# Binding a mixed polar and hydrophobic site on a sortase

This site on a sortase family protein from Clostridium perfringens mixes aliphatic side chains with acidic loops, a histidine, a cysteine and an arginine. A binder has to cover the hydrophobic surface without stripping water from polar groups and leaving them unpaired. All structures and outcomes described here come from computation, not measurement.

Target sequence: MNHKVHHHHHHIEGRHMINNKFAVSTISDYTEKINNVKDEEVDDLIKNINKYNYDLFNGTAENQLPDYLNIHEGDVLGYIEIPSINIKLPIYYGTSVDILKKGVGVLEGTSLPVGGENTHSVLSAHTGLANQKLFTDIDKLKDGDVFYLHILKKDLAYKVNQIKVVHPDEIDELKISDDKDYVTLLTCYPYGINTERLLVRGERTDLSPSNGAGFSLPST

Starting design, an 87-residue minibinder: MKLIKRLYVSDDEYAFLVYDDDSNTLDLYITPTPDPDASDFDDDDRDYVVFRMDLDDGTITGYFDGDDEDLQFLLFKVAFYVKLQRQ

Folding the sequences together gives this model.
Amino acid sequence: MNHKVHHHHHHIEGRHMINNKFAVSTISDYTEKINNVKDEEVDDLIKNINKYNYDLFNGTAENQLPDYLNIHEGDVLGYIEIPSINIKLPIYYGTSVDILKKGVGVLEGTSLPVGGENTHSVLSAHTGLANQKLFTDIDKLKDGDVFYLHILKKDLAYKVNQIKVVHPDEIDELKISDDKDYVTLLTCYPYGINTERLLVRGERTDLSPSNGAGFSLPST
Amino acid sequence: MKLIKRLYVSDDEYAFLVYDDDSNTLDLYITPTPDPDASDFDDDDRDYVVFRMDLDDGTITGYFDGDDEDLQFLLFKVAFYVKLQRQ
């Protein structure tokens, strides 16, 4: 018997995407809420986010999110899926202790994760919480693995092209790169020691019907 | 001393990035006091400094070798912020 690729994986698409009950509930609540928002209102918010991300790239953004975004710490922006390690987690704005207990946070001062050239969003989560996997397994990702962001009715795919361990004061890899659309997954490293940071960077890629997991491209 | 940035840590803990012109440093304090204006800090609050950047040479020192993941992430976040401001 050669089921090495995914022995019993037929029964298991849902099992490989295991989430805790809190994350599942949070994503369900977010999905219901965003589906009830008019497309025009979502589009207007994305335009405002694009303005903010442009100001970050040009070095003219203020230290706090501007009031016109109406985005606050703890707001749910969407969710991330990483099929190869069975992750599906809510994405919040901010990285306070309370947020990182429950999901993935957008690091303050980085691009909001709606995609686009000249953006680099940093998504942070803990390792090793007893009741939540969070980013414990992102050290199993490799070049070419794909993760997905589902943000404000957009579906975005990112293909891993850099995996790096850095010291906490080494931030150059997190800066915005000209003409690039990057998302970096960040967690403390090594597990249980936490003296370094693991960075898994993805570059924007096309959504593909062969990605599996039943994704389909949204109408544009 | 001049307050540069406030950071929420948890329900019982707040972090304040402060410029100290005597030492020419950026210092991060952690305190249970949620709204420290100048009257809420006294000289003894300096015992809570967990991060320092020397503004003359850019060196950073702090409690980076501890195993508290929440503290370590806060220190990373502050290092990220202060290094971006120097660009």

The binder meets the target through a helix, the loop before it and its first strand. Each variant is built on the best design so far, called the incumbent, and compared with it. Residues numbered above 87 belong to the target, and lower numbers belong to the binder unless marked otherwise.

## The face of the helix

Phe76Glu is predicted to bind far worse than the starting design. The phenyl ring lies among the target's Leu107, Pro168, Leu174, Leu186 and Arg197, whereas the glutamate variant cannot be placed reliably. A carboxylate would probably pay heavily for losing its water in this largely nonpolar pocket. Phe76 stays.

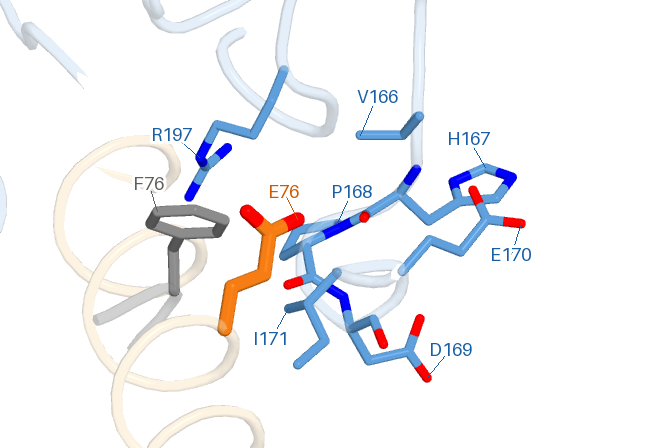
Phe76Glu is laid onto the earlier design's pose near target Pro168, Ile171 and Arg197, with the old side chain gray, the new one orange and target residues blue. Dashes in these pictures mark polar contacts in a single prediction; the text counts only contacts that most of the models share.

Together, Asp70Glu and Gln72Lys give a variant that is predicted to bind worse. In the incumbent, Asp70 touches target Val97 and hydrogen-bonds to His126, while the Gln72 backbone bonds to Arg197. The variant's binding mode is uncertain. A lysine near that arginine could be repelled, or the longer acid could fit poorly, and neither edit is kept.

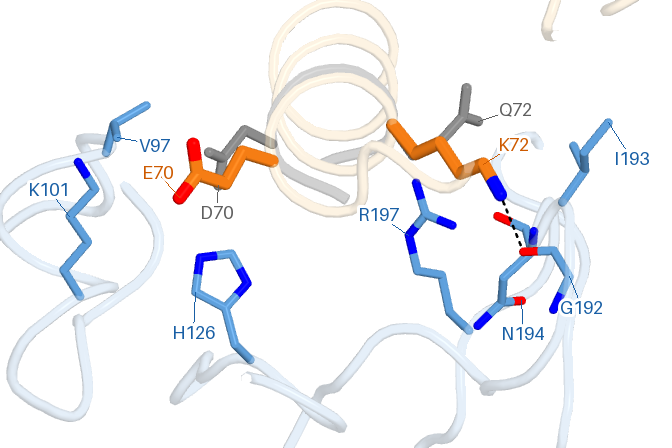
Gln72Lys and Asp70Glu are shown with target Val97, His126, Asn194 and Arg197.

With Ala79Ile, the design is predicted to bind better. Alanine reaches only target Asp169, but isoleucine also rests against Pro168, plausibly burying more nonpolar surface. Elsewhere, the Gly66 backbone gains a hydrogen bond to Asn194, and Leu84 meets Gly109. This variant becomes the incumbent.

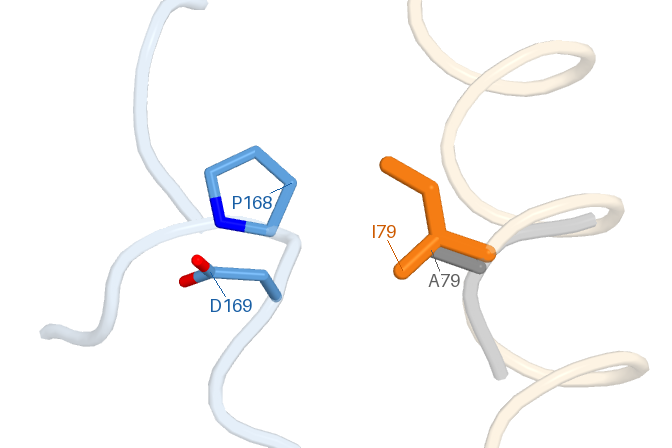
Ala79Ile is shown beside target Pro168 and Asp169.

The combination of Phe80Ile, Tyr81Ala and Gln85Tyr is predicted to bind worse and is dropped. Ile80 keeps the ring's contacts with Leu107 and Ile171 but loses Thr110 and Leu174. Ala81 gives up a glancing contact with target Asn63, and Tyr85 trades a hydrogen bond to that residue for bonds to the Glu108 and Gly109 backbone. The binder also shifts, separating Phe73 from Leu186. An underfilled pocket at position 80 is a reasonable explanation, though no single edit can be blamed.

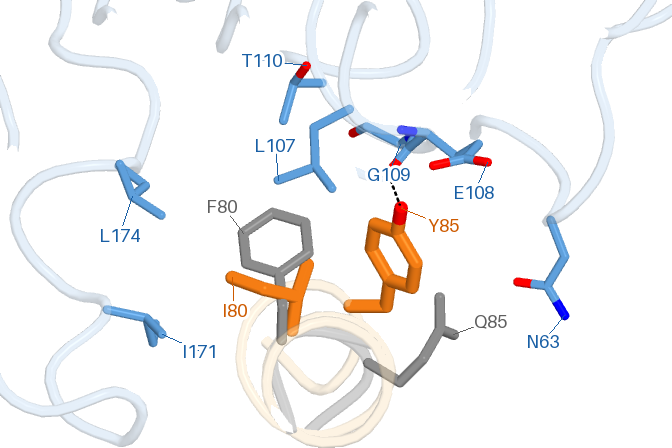
Phe80Ile and Gln85Tyr appear with target Asn63, Leu107, Gly109, Thr110 and Ile171.

A variant carrying Asp70Tyr, Gln72Leu and Phe73Tyr is predicted to bind worse. Tyr70 spreads over Ser96, Val97, Leu100 and His126 and bonds to the target backbone, Leu72 touches Asn194, and Tyr73 bonds to Ser124. However, position 70 loses its hydrogen bond to His126, position 73 leaves Leu107 and Leu186, and Lys77 releases the Thr95 backbone. The new contacts apparently fail to repay these losses, and the incumbent stands.

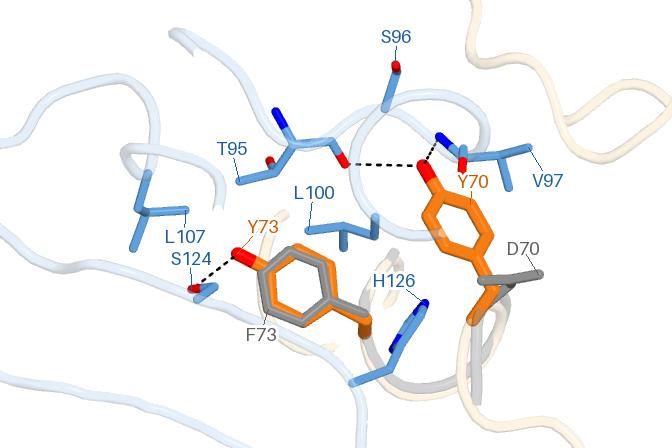
Phe73Tyr and Asp70Tyr are drawn with target Thr95, Val97, Leu100, Ser124 and His126.

## The first strand and the approach to the helix

On the first strand, Tyr8Lys with Val9Tyr is predicted to bind better, and both edits carry forward. Position 8 leaves Ser96 and Asp98 to lie against target Glu73, where a positive charge may be welcome. Val9 only grazes Val97 in the incumbent, while Tyr9 packs against it and pairs with it through a backbone hydrogen bond. Ser10 and Asp11 gain contacts with Val97 and Asp98, respectively, suggesting that the strand as a whole sits more snugly.

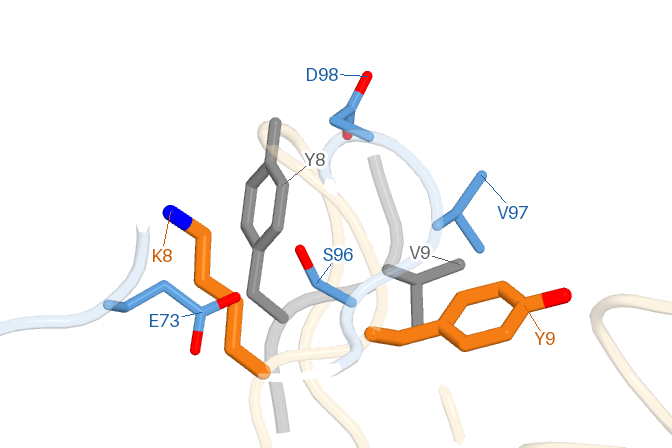
Tyr8Lys and Val9Tyr are shown with target Glu73, Ser96, Val97 and Asp98.

Gly66Glu, in the loop before the helix, leaves predicted binding about the same. The glycine's backbone bond to Asn194 disappears, and glutamate finds no lasting partner. Hydrogen bonds from Glu69, Asp70 and Gln72 are also lost, while Ile4 gains one to target Asn63. The contacts do not explain why this costs so little. The edit is not adopted here.

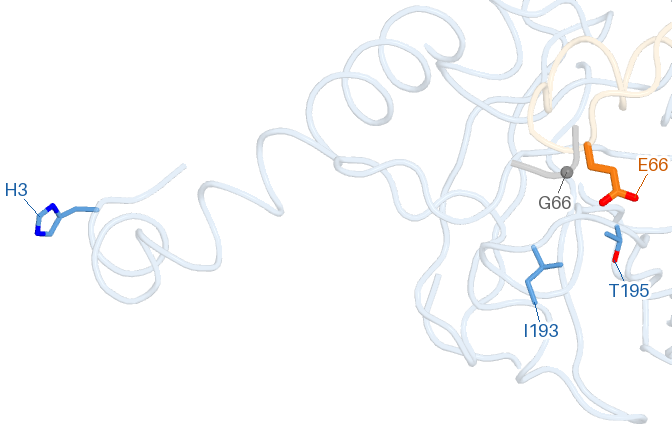
Gly66Glu appears with target His3, Ile193 and Thr195.

Glu69Val paired with Ile79Leu is predicted to bind about as well as the incumbent, which stays. Glu69 hydrogen-bonds to His126 and the Thr127 backbone and touches Cys188 and Asn194; valine retains only the Asn194 contact. Leu79 meets Asp169 much as isoleucine does. The glutamate's polar network thus seems dispensable in this pairing, perhaps because its bonds only just repay the cost of desolvating the charge.

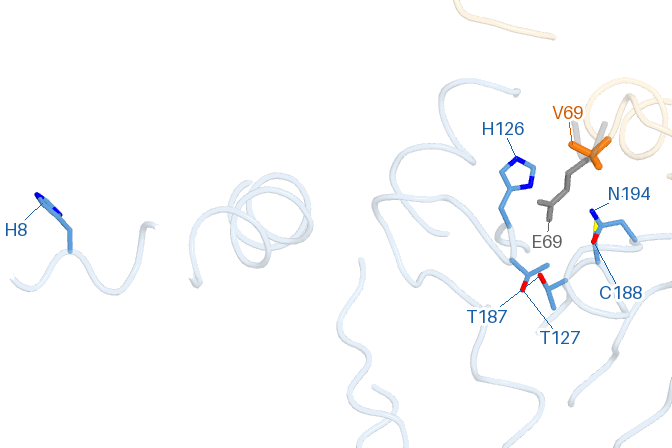
Glu69Val is drawn with target His126, Thr127, Cys188 and Asn194.

When Arg46Glu, Gly66Glu and Asp67Ser are made together, the design is predicted to bind better, and all three enter the incumbent. Glu66 now rests on Thr195, and the backbone bond to Asn194 passes from position 66 to Ser67. Gln72 adds a hydrogen bond to Arg197, and Glu69 adds one to Thr127. Position 46 has no persistent target contact in either form. Since Gly66Glu alone is neutral, the gain probably needs at least one companion edit, possibly to reseat the loop.

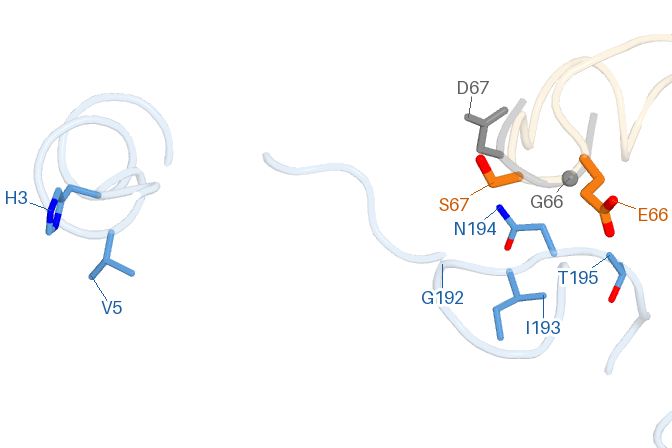
Gly66Glu and Asp67Ser are shown with target Gly192, Ile193, Asn194 and Thr195.

Tyr63Phe makes no appreciable difference to predicted binding. Neither ring at this binder loop position engages the target steadily, so removing the hydroxyl presumably costs the interface little. Tyr63 is retained.

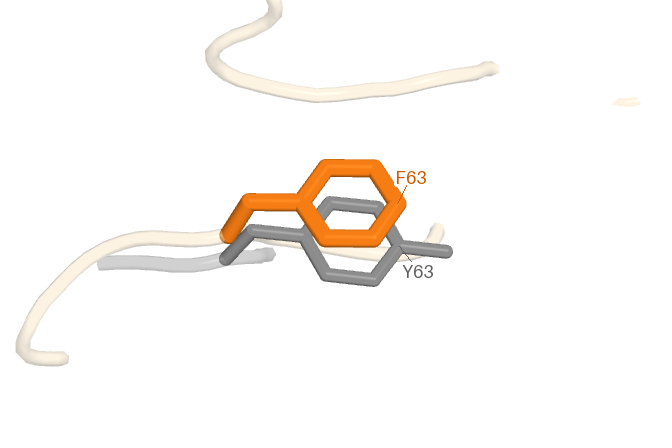
Tyr63Phe is shown with no target residue near enough to draw.

## The helix flanks and the surface around target Cys188

The variant with Ser10Arg, Gln72Trp and Lys77Gln is predicted to bind far worse and is set aside. Arg10 touches Val97 as serine does. Trp72 lies against Pro168 and Arg197 but lacks the glutamine's side-chain bond to the arginine. Gln77 reaches the Glu108 backbone, giving up the lysine's salt bridge to that residue and its bond to Thr95. Glu66 and Ser67 also lose hold of the target. Lost charge pairing and added bulk could both contribute, and their effects cannot be separated.

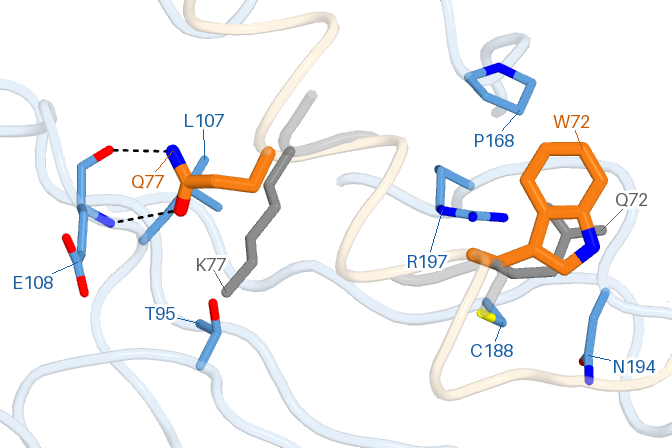
Lys77Gln and Gln72Trp appear with target Thr95, Glu108, Pro168 and Arg197.

Glu69Asp plus Phe73Glu is predicted to bind worse, so neither is kept. The shorter Asp69 loses His126 and Thr127 and only brushes Asn194. Phe73 covers Leu100, Ser124, Ala125, His126, Leu186 and Cys188, whereas Glu73 makes only marginal contact with Cys188 and Arg197. A carboxylate likely suits this partly hydrophobic pocket poorly, although both edits may share the cost.

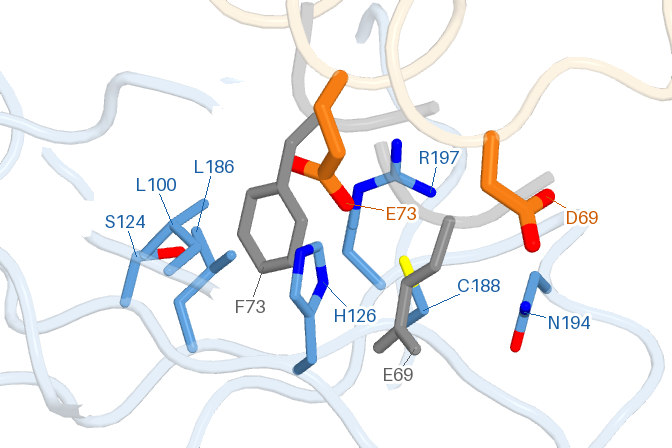
Phe73Glu and Glu69Asp are drawn with target Leu100, His126, Leu186, Cys188 and Asn194.

With Ile60Glu, Lys83His and Gln85Tyr, the binder is predicted to bind worse, and the incumbent is unchanged. Glu60 replaces a light contact from a binder strand with a negative charge close to Asp169. His83 still touches Ile171 but loses the lysine's bond to the Asp169 backbone, and Tyr85 merely skims target Glu62 and Asn63. Adding an acid while removing a base near Asp169 is a plausible cause.

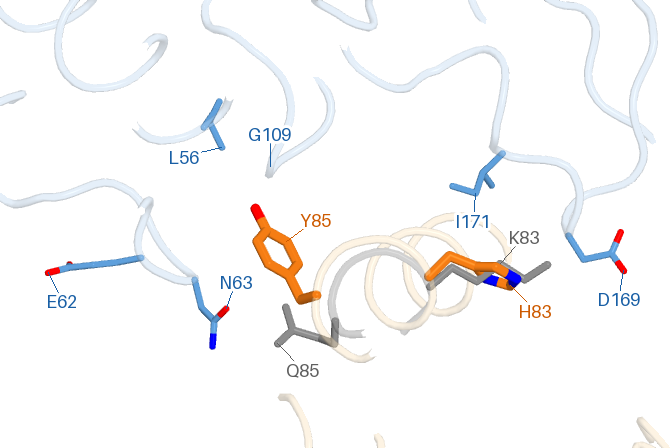
Lys83His and Gln85Tyr are shown with target Glu62, Asn63, Asp169 and Ile171.

Phe73His alone is predicted to bind better and gives the new incumbent. Histidine keeps only Leu100 and Cys188 from the phenylalanine's broad footprint, and Glu69 loses a hydrogen bond to Thr127, so the contacts do not account for the gain. A compact ring that is polar without needing a charge may suit this mixed pocket. That would fit the setbacks with tyrosine and glutamate, though both come with other edits.

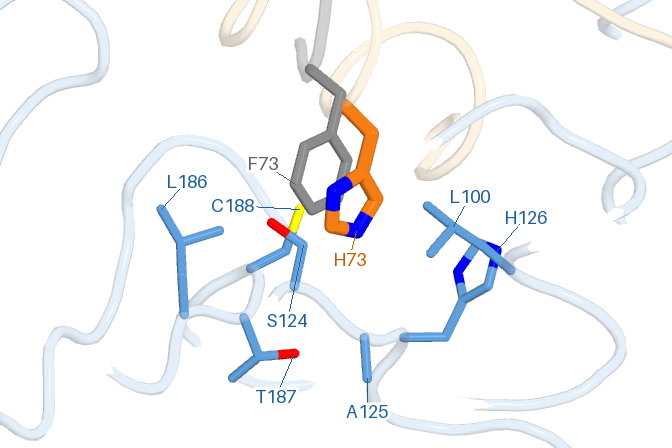
Phe73His appears among target Leu100, Ser124, His126, Leu186 and Cys188.

After Asp21Glu, predicted binding is essentially unchanged. The edit preserves the charge at a binder loop position where neither acid has a stable target partner. Asp21 stays.

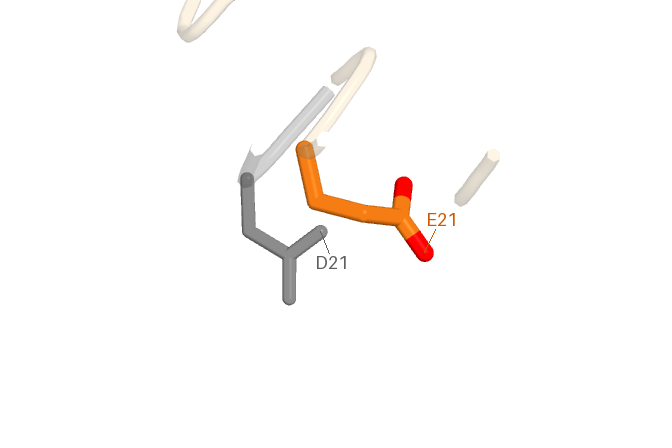
Asp21Glu is shown without target residues, as none lies close enough.

Glu69Arg is predicted to bind worse and is not carried forward. Arginine still touches His126 and bonds to the Thr127 backbone, but loses the hydrogen bond to His126 and the contacts with Cys188 and Asn194. Nearby, Gln72 loses its side-chain bond to Arg197, and His73 moves from Cys188 to Thr95. Because the variant containing Val69 is tolerated, arginine's length or positive charge is a likelier cause than the missing acid.

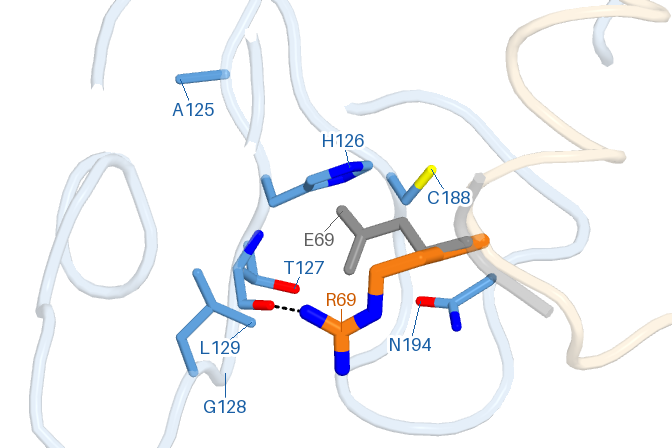
Glu69Arg is drawn with target His126, Thr127, Cys188 and Asn194.

## The interface as a whole

The best design carries Tyr8Lys, Val9Tyr, Arg46Glu, Gly66Glu, Asp67Ser, Phe73His and Ala79Ile. It is predicted to bind far better than the start, and its interface is modelled with confidence.

Final sequence: MKLIKRLKYSDDEYAFLVYDDDSNTLDLYITPTPDPDASDFDDDDEDYVVFRMDLDDGTITGYFDESDEDLQHLLFKVIFYVKLQRQ

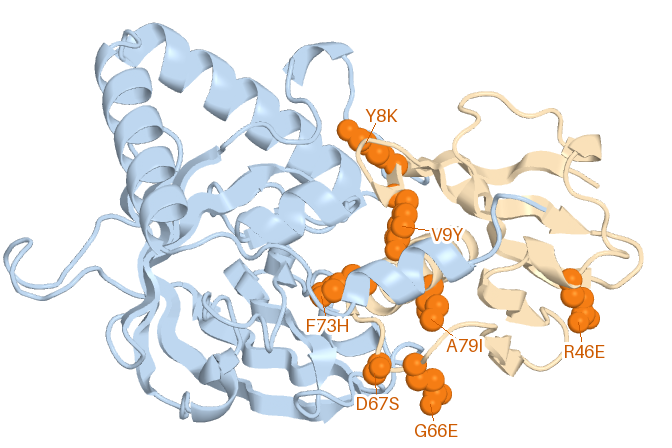
The final complex is shown with the target pale blue, the binder pale orange and the side chains that differ from the start as orange spheres.

The predictions favor a helix that sets Phe76 and Phe80 against target Leu107, Ile171 and Leu174, with the clearest evidence for Phe76. Single edits also support isoleucine over alanine at position 79, beside Pro168, and histidine over phenylalanine at 73, between Leu100 and Cys188.

Support for the surrounding positions comes from grouped edits. These favor keeping Asp70 by His126, Gln72 by Arg197, and the lysines at 77 and 83 by the acidic Glu108 and Asp169. They also favor Lys8 and Tyr9 in a strand that pairs with Val97, and Glu66 and Ser67 in a loop that follows Asn194 and Thr195.

The main thing to avoid is an acid at position 76, followed by arginine at 69. Less directly, the predictions argue against an acid at 73 or near Asp169, a smaller side chain at 80, and bulky replacements at 70 and 72, even when these add contacts.